# Fitting a minibinder to a Pseudomonas repeat protein

A valine juts from one helix of the target, a tetratricopeptide repeat protein from Pseudomonas, offering a small hydrophobic knob to a 63-residue minibinder.

Target: MQHWKRTIEQANRCFNLGEWVEARELYLQALALAQVLFERWADVDEAVAACVISHHNLADLHLSLDQPEESAEYLCAIHQHLLRTMQDQRLPPALREAALRHSSSEHTRSSLQRHSAATSGLFYGAH

Starting binder: MTDEDEEKVIEIIIEFVKYFVKKNPKPGSLKEIAEIFIEFLDKKLEKDPELEEIINFIKEAIQ

A model of the two together, with the target as the first chain:
Amino acid sequence: MQHWKRTIEQANRCFNLGEWVEARELYLQALALAQVLFERWADVDEAVAACVISHHNLADLHLSLDQPEESAEYLCAIHQHLLRTMQDQRLPPALREAALRHSSSEHTRSSLQRHSAATSGLFYGAH
Amino acid sequence: MTDEDEEKVIEIIIEFVKYFVKKNPKPGSLKEIAEIFIEFLDKKLEKDPELEEIINFIKEAIQ
């Protein structure tokens, strides 16, 4: 979790400076960390949030680069990941329930809220 | 998995992403990225068989 947070902070700094290649590299590192270590996080809401935030950061990066098809792929991927998590009976119930809670939040989230955070760059990869 | 194993996972991820971004300056689909990652991991396992447990853990997580 701490490594993921540091990586997101570094990526946000690069993004705010317009260093798009460096930002993309760091956001991809964060996404891979969240995905690979998904079952290792002690806090299940943090595990799901790290995946959600990481996908949304890449979606926002691609929108900033006028790449809406690539942006949509990341949003679709996190939605599918949450659905698979909710349905995977090999996973702990707490983690599946966390995915359910975040899946509901994804459907109701405002896109304006994400664009504002991405352009300001002051938040942990929520944008 | 130990804290040392987790550090090795992090190192492999960083190594892969640097390799991938350098080779693929334009983004591909997440499925394509995952396929390239698996190929990268298979090559790494050939060079360092001691990483087998760590590499298998990563492969399971990205499939």
């Amino acid at each position: 979790m701490q490594h993921w947070k540091r990586t997101i902070e570094q990526a946000n700094r690069c993004f705010n400076l317009g260093e798009w290649v460096e930002a993309r590299e760091l956001y991809l590192q964060a996404l891979a960390l969240a995905q690979v270590l998904f079952e290792r996080w002690a806090d299940v809401d943090e595990a799901v949030a790290a995946c959600v935030i990481s996908h949304h950061n890449l979606a926002d990066l691609h929108l900033s680069l006028d790449q809406p098809e690539e942006s949509a792929e990341y949003l679709c991927a996190i939605h599918q990941h949450l659905l698979r998590t909710m349905q995977d009976q090999r996973l702990p119930p707490a983690l599946r329930e966390a995915a359910l809670r975040h899946s509901s939040s994804e459907h109701t989230r405002s896109s304006l809220q994400r664009h504002s955070a991405a352009t300001s760059g002051l938040f942990y990869g929520a944008h | 998995m130990t804290d040392e194993d987790e550090e090795k996972v992090i190192e492999i991820i960083i190594e892969f992403v640097k390799y991938f971004v350098k080779k693929n300056p334009k983004p591909g689909s997440l499925k394509e990225i995952a396929e390239i990652f698996i190929e990268f991991l298979d090559k790494k396992l050939e060079k360092d068989p001691e990483l087998e447990e760590i590499i298998n853990f990563i492969k399971e997580a990205i499939q």

That knob, Val36, is cupped by the binder's Ile13, Phe57, Ile58 and Ala61. It belongs to a greasy target stripe that includes Leu28, Ala32, Leu33 and Leu37, flanked by charged Glu25 and Arg40.

Every structure and outcome here is computed, with nothing measured in a lab. All mutations are in the binder, and each design is built on and compared with the best so far, the incumbent.

## 1. Gly28 and Glu32

Mutating glycine 28 to leucine and glutamate 32 to glutamine is predicted to be advantageous, and both are kept. Neither original residue holds a steady contact. Leu28 now grazes target Arg24 from a loop while Gln32 stays clear, so contacts explain little.

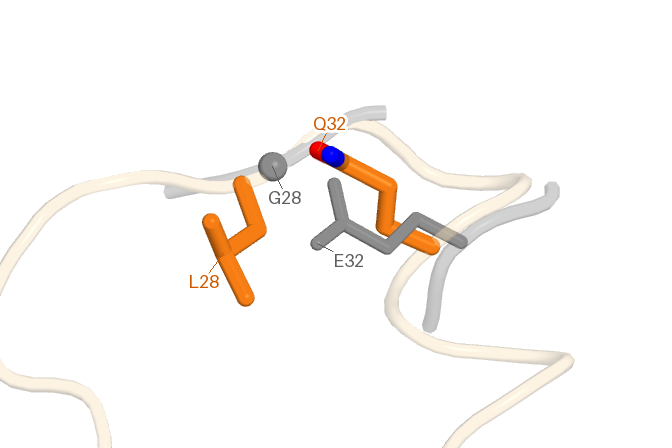
Glycine 28 to leucine and glutamate 32 to glutamine, old in gray and new in orange, with no target residue (otherwise blue) near enough to draw. In every panel, a dashed line is a polar contact in that particular model; the description keeps to bonds found in a majority of the models.

## 2. Asp5 and Lys23

With aspartate 5 to glutamate and lysine 23 to glutamate, the design ranks higher and becomes the incumbent. Neither first-helix position engages the target before or after. Binder Pro27 gains contact with target Glu70, so the benefit may be indirect.

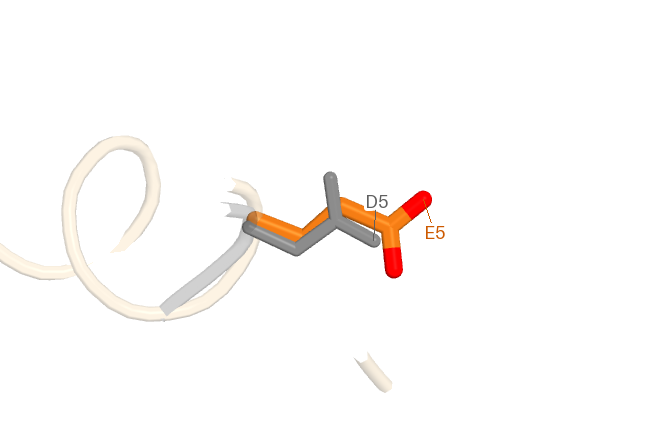
Aspartate 5 to glutamate, with no target residue in drawing range.

## 3. Phe20 and Ile54

Pairing phenylalanine 20 to leucine with isoleucine 54 to threonine is superior by the score, and both carry forward. Leu20 only brushes target Leu28, where the larger ring rested, and position 54 remains outside the interface.

Binder Met1 and Phe57 now reach target Leu37, and binder Leu30 meets target Glu73. Polar bonds to target Arg40 disappear, as does binder Ile10's contact with target Leu33. The binder may be settling differently, though neither mutation can take sole credit.

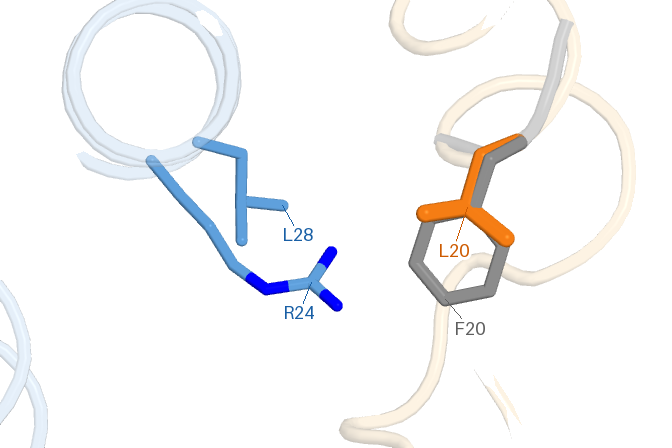
Phenylalanine 20 to leucine beside target Arg24 and Leu28.

## 4. Ile13 and Leu30

Changing isoleucine 13 to proline and leucine 30 to valine ranks lower, so the incumbent stays. Pro13 keeps target Ala32 and Val36 but loses Leu33. Val30 retains leucine's contacts and adds target Ala77. Proline lacks the backbone hydrogen that helices rely on, so distortion may explain why other first-helix contacts also vanish.

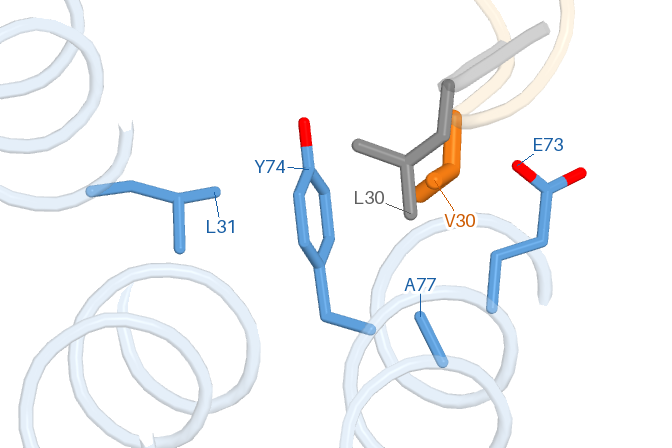
Leucine 30 to valine among target Leu31, Glu73, Tyr74 and Ala77.

## 5. Met1 and Pro27

Methionine 1 to arginine with proline 27 to serine is predicted to be damaging, and both loop mutations are dropped. Met1 lies against target Leu37 and Arg40, whereas Arg1 finds no steady partner, perhaps repelled by Arg40. Ser27 only skims target His62, which supported the proline ring.

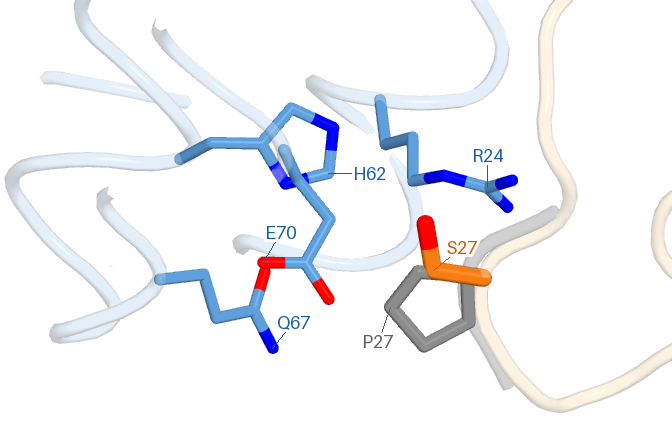
Proline 27 to serine near target Arg24, His62, Gln67 and Glu70.

## 6. Val9 and Ile13

Combining valine 9 to lysine with isoleucine 13 to methionine ranks far lower and is discarded. Val9 skirted target Val36 and Leu37, and Ile13 nestled among target Ala32, Leu33 and Val36. The mutant cannot be placed reliably. Charge beside this greasy stripe, or a longer side chain within it, could be responsible.

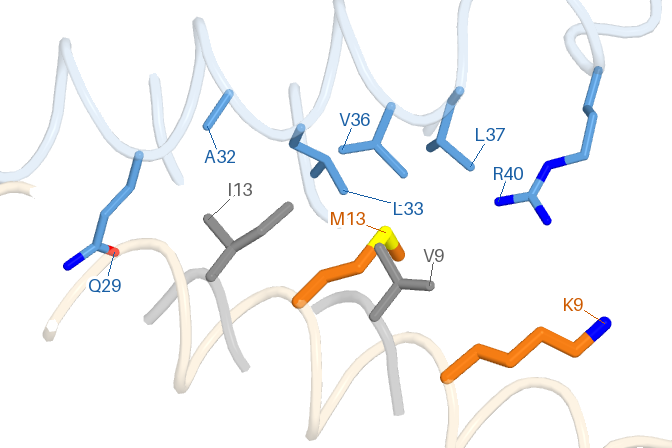
Valine 9 to lysine and isoleucine 13 to methionine, with target Ala32, Leu33, Val36 and Leu37.

## 7. Ile14 and Leu30

Isoleucine 14 to valine plus leucine 30 to glutamine is predicted to be tolerated, without displacing the incumbent. The smaller Val14 still meets target Gln29. On the second helix, Gln30 keeps target Tyr74 but loses both packing and a backbone hydrogen bond with Glu73, suggesting those are dispensable.

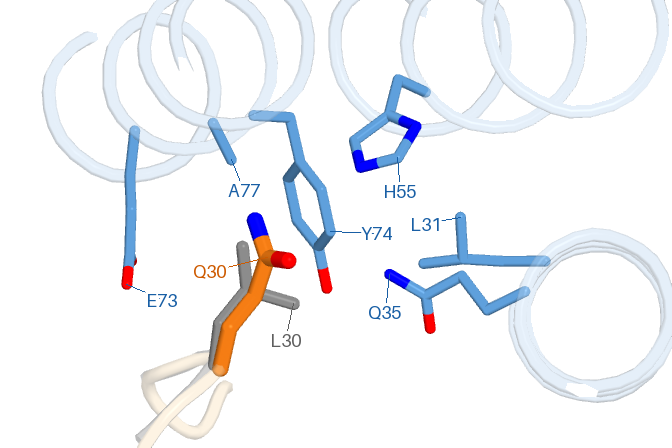
Leucine 30 to glutamine near target Gln35, Glu73 and Tyr74.

## 8. Ile10 and Ile13

Together, isoleucine 10 to glutamine and isoleucine 13 to phenylalanine are predicted to diminish binding sharply, and neither is kept. Ile10 leaned on target His3 and Ile13 on the stripe, but the new arrangement is too uncertain to read. An aromatic ring may crowd the stripe, although the polar glutamine could also contribute.

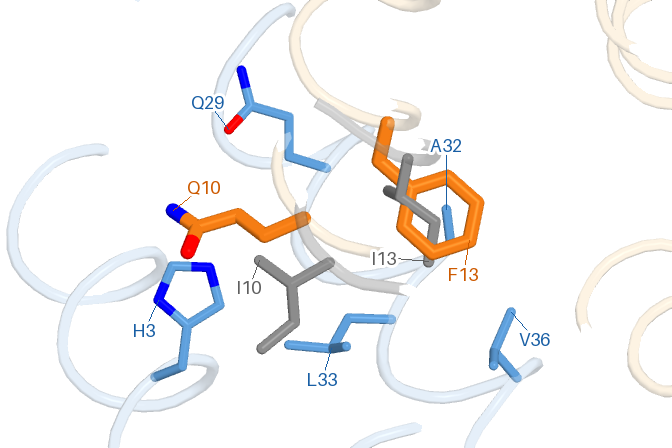
Isoleucine 10 to glutamine and isoleucine 13 to phenylalanine, with target His3, Ala32, Leu33 and Val36.

## 9. Ile14 and Lys18

The design carrying isoleucine 14 to tyrosine and lysine 18 to glutamine is inferior by the score and is set aside. Tyr14 keeps target Gln29, adds Leu33 and hydrogen-bonds to Thr7. Neutral Gln18 cannot reproduce lysine's salt bridge to target Glu25, and binder Met1 and Phe57 leave target Leu37. These losses may outweigh the gains.

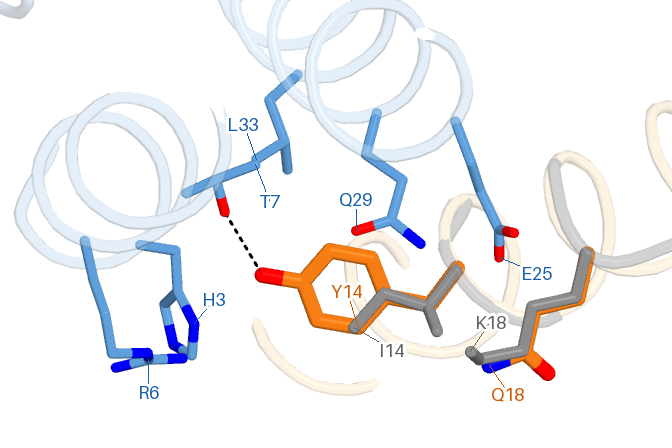
Isoleucine 14 to tyrosine and lysine 18 to glutamine, with target Thr7, Glu25, Gln29 and Leu33.

## 10. Ser29 and Phe57

Serine 29 to alanine with phenylalanine 57 to methionine ranks about level, leaving the incumbent in place. Either loop residue just grazes target Glu73. On the third helix, Met57 loses target Leu37 but holds Val36 and Arg40, so a flexible hydrophobic chain seems an adequate substitute for the ring.

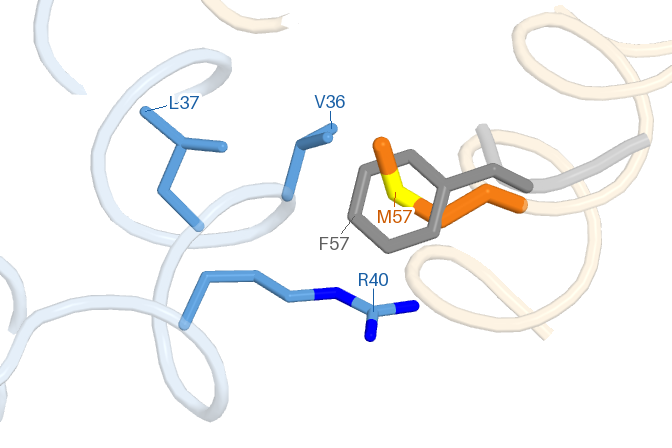
Phenylalanine 57 to methionine beside target Val36, Leu37 and Arg40.

## 11. Glu6 and Leu30

Mutating glutamate 6 to lysine and leucine 30 to arginine is predicted to be severely damaging, and the pair is rejected. Lys6 loses target Leu37. Arg30 abandons target Glu73 and Tyr74 for a salt bridge with Glu39, while binder Lys18 parts from target Glu25. This suggests that the whole binder shifts.

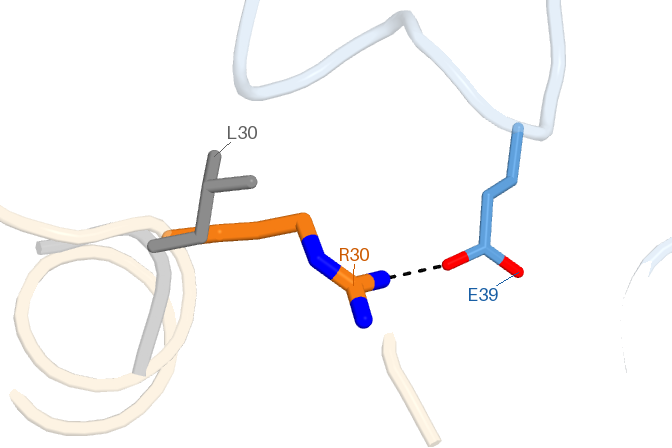
Leucine 30 to arginine near target Glu39, with the old binder overlaid on the new pose.

## 12. Lys18 and Leu30

Lysine 18 to arginine plus leucine 30 to histidine ranks lower, and the incumbent stands. Arg18 preserves the salt bridge to target Glu25. His30 keeps target Tyr74 and the backbone bond to Glu73, but trades packing against Glu73 for Ala77. These modest differences do not clearly explain the decline.

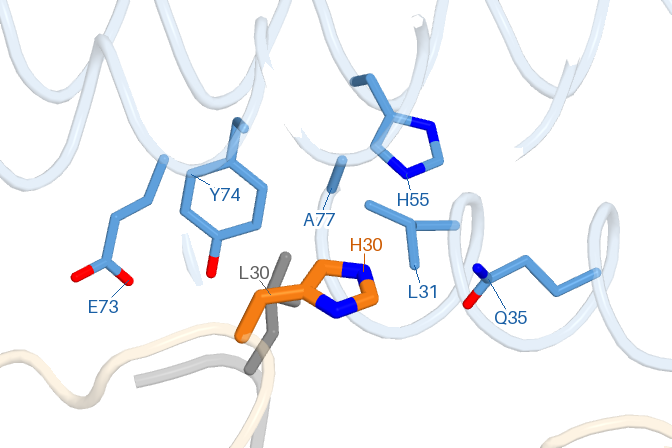
Leucine 30 to histidine among target Glu73, Tyr74 and Ala77.

## 13. Glu6 and Ile14

Shortening glutamate 6 to aspartate and isoleucine 14 to valine is inferior by the score, so neither is adopted. Asp6 exchanges target Leu37 for a salt bridge with Arg40, and binder Met1 also loses Leu37. Val14 still touches target Gln29 and appears in the tolerated design 7, making aspartate the likelier cause.

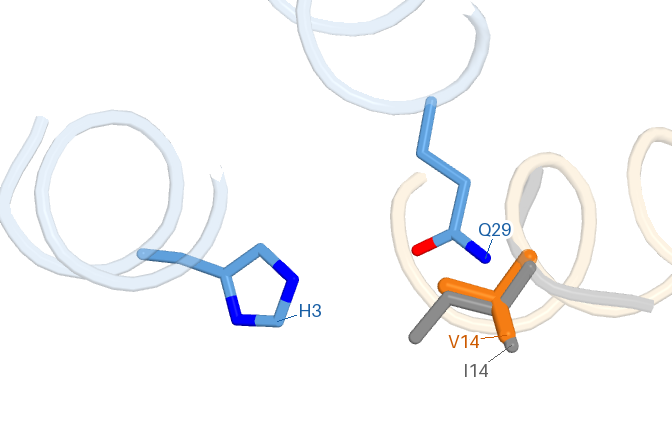
Isoleucine 14 to valine near target His3 and Gln29.

## 14. Val17 and Lys18

Valine 17 to isoleucine with lysine 18 to asparagine is predicted to diminish binding and is not retained. Ile17 meets the same target residues as valine: Glu25, Leu28 and Gln29. Short, neutral Asn18 forfeits the Glu25 salt bridge, a plausible cost, though extra bulk at 17 may also matter.

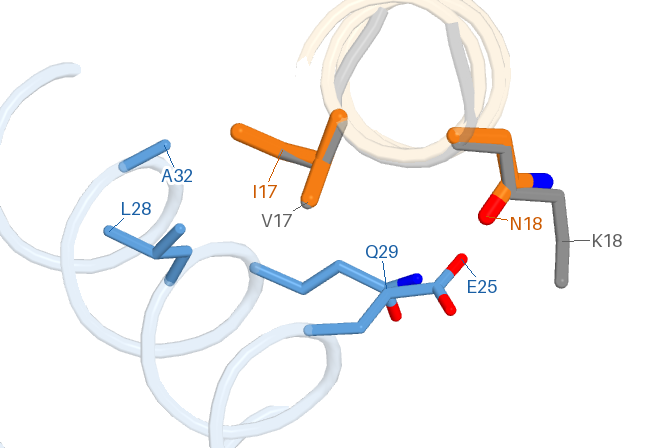
Valine 17 to isoleucine and lysine 18 to asparagine, with target Glu25, Leu28, Gln29 and Ala32.

## 15. Ile10 and Ile14

Changing isoleucine 10 to valine and isoleucine 14 to phenylalanine is predicted to be neutral, and the incumbent remains. They keep target His3 and Gln29 respectively, and both add Leu33. Binder Glu7 also hydrogen-bonds to His3. These gains may offset binder Glu6 leaving target Leu37 and binder Lys18 losing its salt bridge.

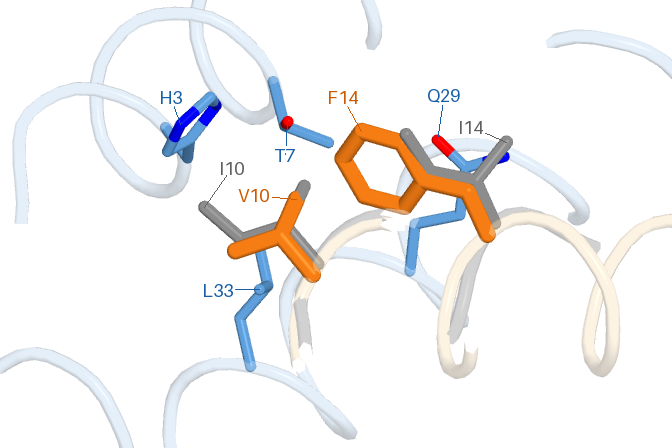
Isoleucine 10 to valine and isoleucine 14 to phenylalanine, with target His3, Thr7, Gln29 and Leu33.

## 16. Glu6 and Phe57

With glutamate 6 to phenylalanine and phenylalanine 57 to histidine, the design ranks lower and is dropped. Phe6 keeps target Leu37 and adds His3. The more polar His57 hydrogen-bonds to target Arg40 but releases Val36 and Leu37. Binder Ile13 also loses Val36, so poorer coverage of the knob may be the cost.

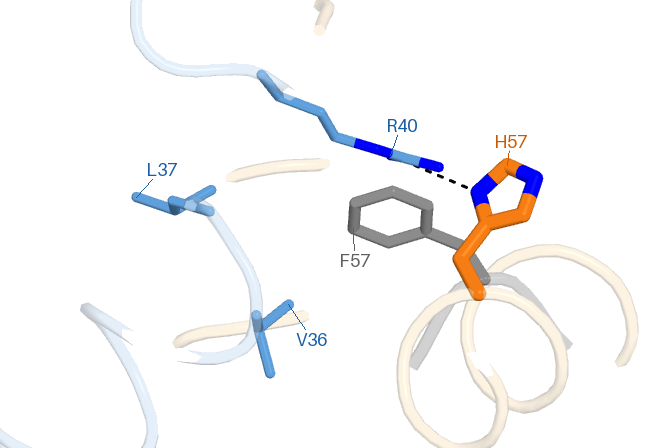
Phenylalanine 57 to histidine beside target Val36, Leu37 and Arg40.

## What this target wants

Design 3 is the overall best, ranking far above the start with a confidently predicted interface. It carries Glu5, Leu20, Glu23, Leu28, Gln32 and Thr54.

Final binder: MTDEEEEKVIEIIIEFVKYLVKENPKPLSLKQIAEIFIEFLDKKLEKDPELEETINFIKEAIQ

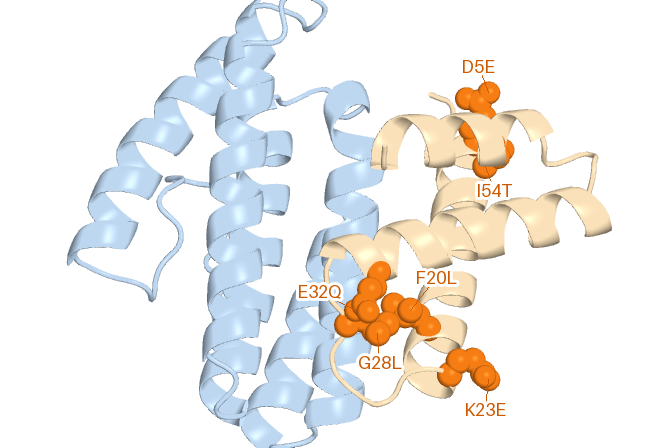
The final complex, with the target pale blue, the binder pale orange and the mutated side chains as orange spheres.

The predictions favor preserving the hydrophobic center and adjusting its surroundings, although paired mutations make each position's preference an inference. Binder Ile13 and Val17 follow the target's stripe, while Phe57, Ile58 and Ala61 close around target Val36. Position 57 appears to need a hydrophobic side chain, with methionine acceptable, and position 14 accommodates isoleucine, valine or phenylalanine.

At the rim, the predictions favor binder Met1 and Glu6 against target Leu37, Pro27 against target His62, and leucine or glutamine at 30 against target Tyr74. Binder Lys18 suits target Glu25, though that salt bridge is not indispensable.

They disfavor designs with proline or larger side chains at 13, or with new positive charges at 1, 6, 9 or 30. They also argue against giving up packing around target Val36 and Leu37 to gain a polar bond to Arg40.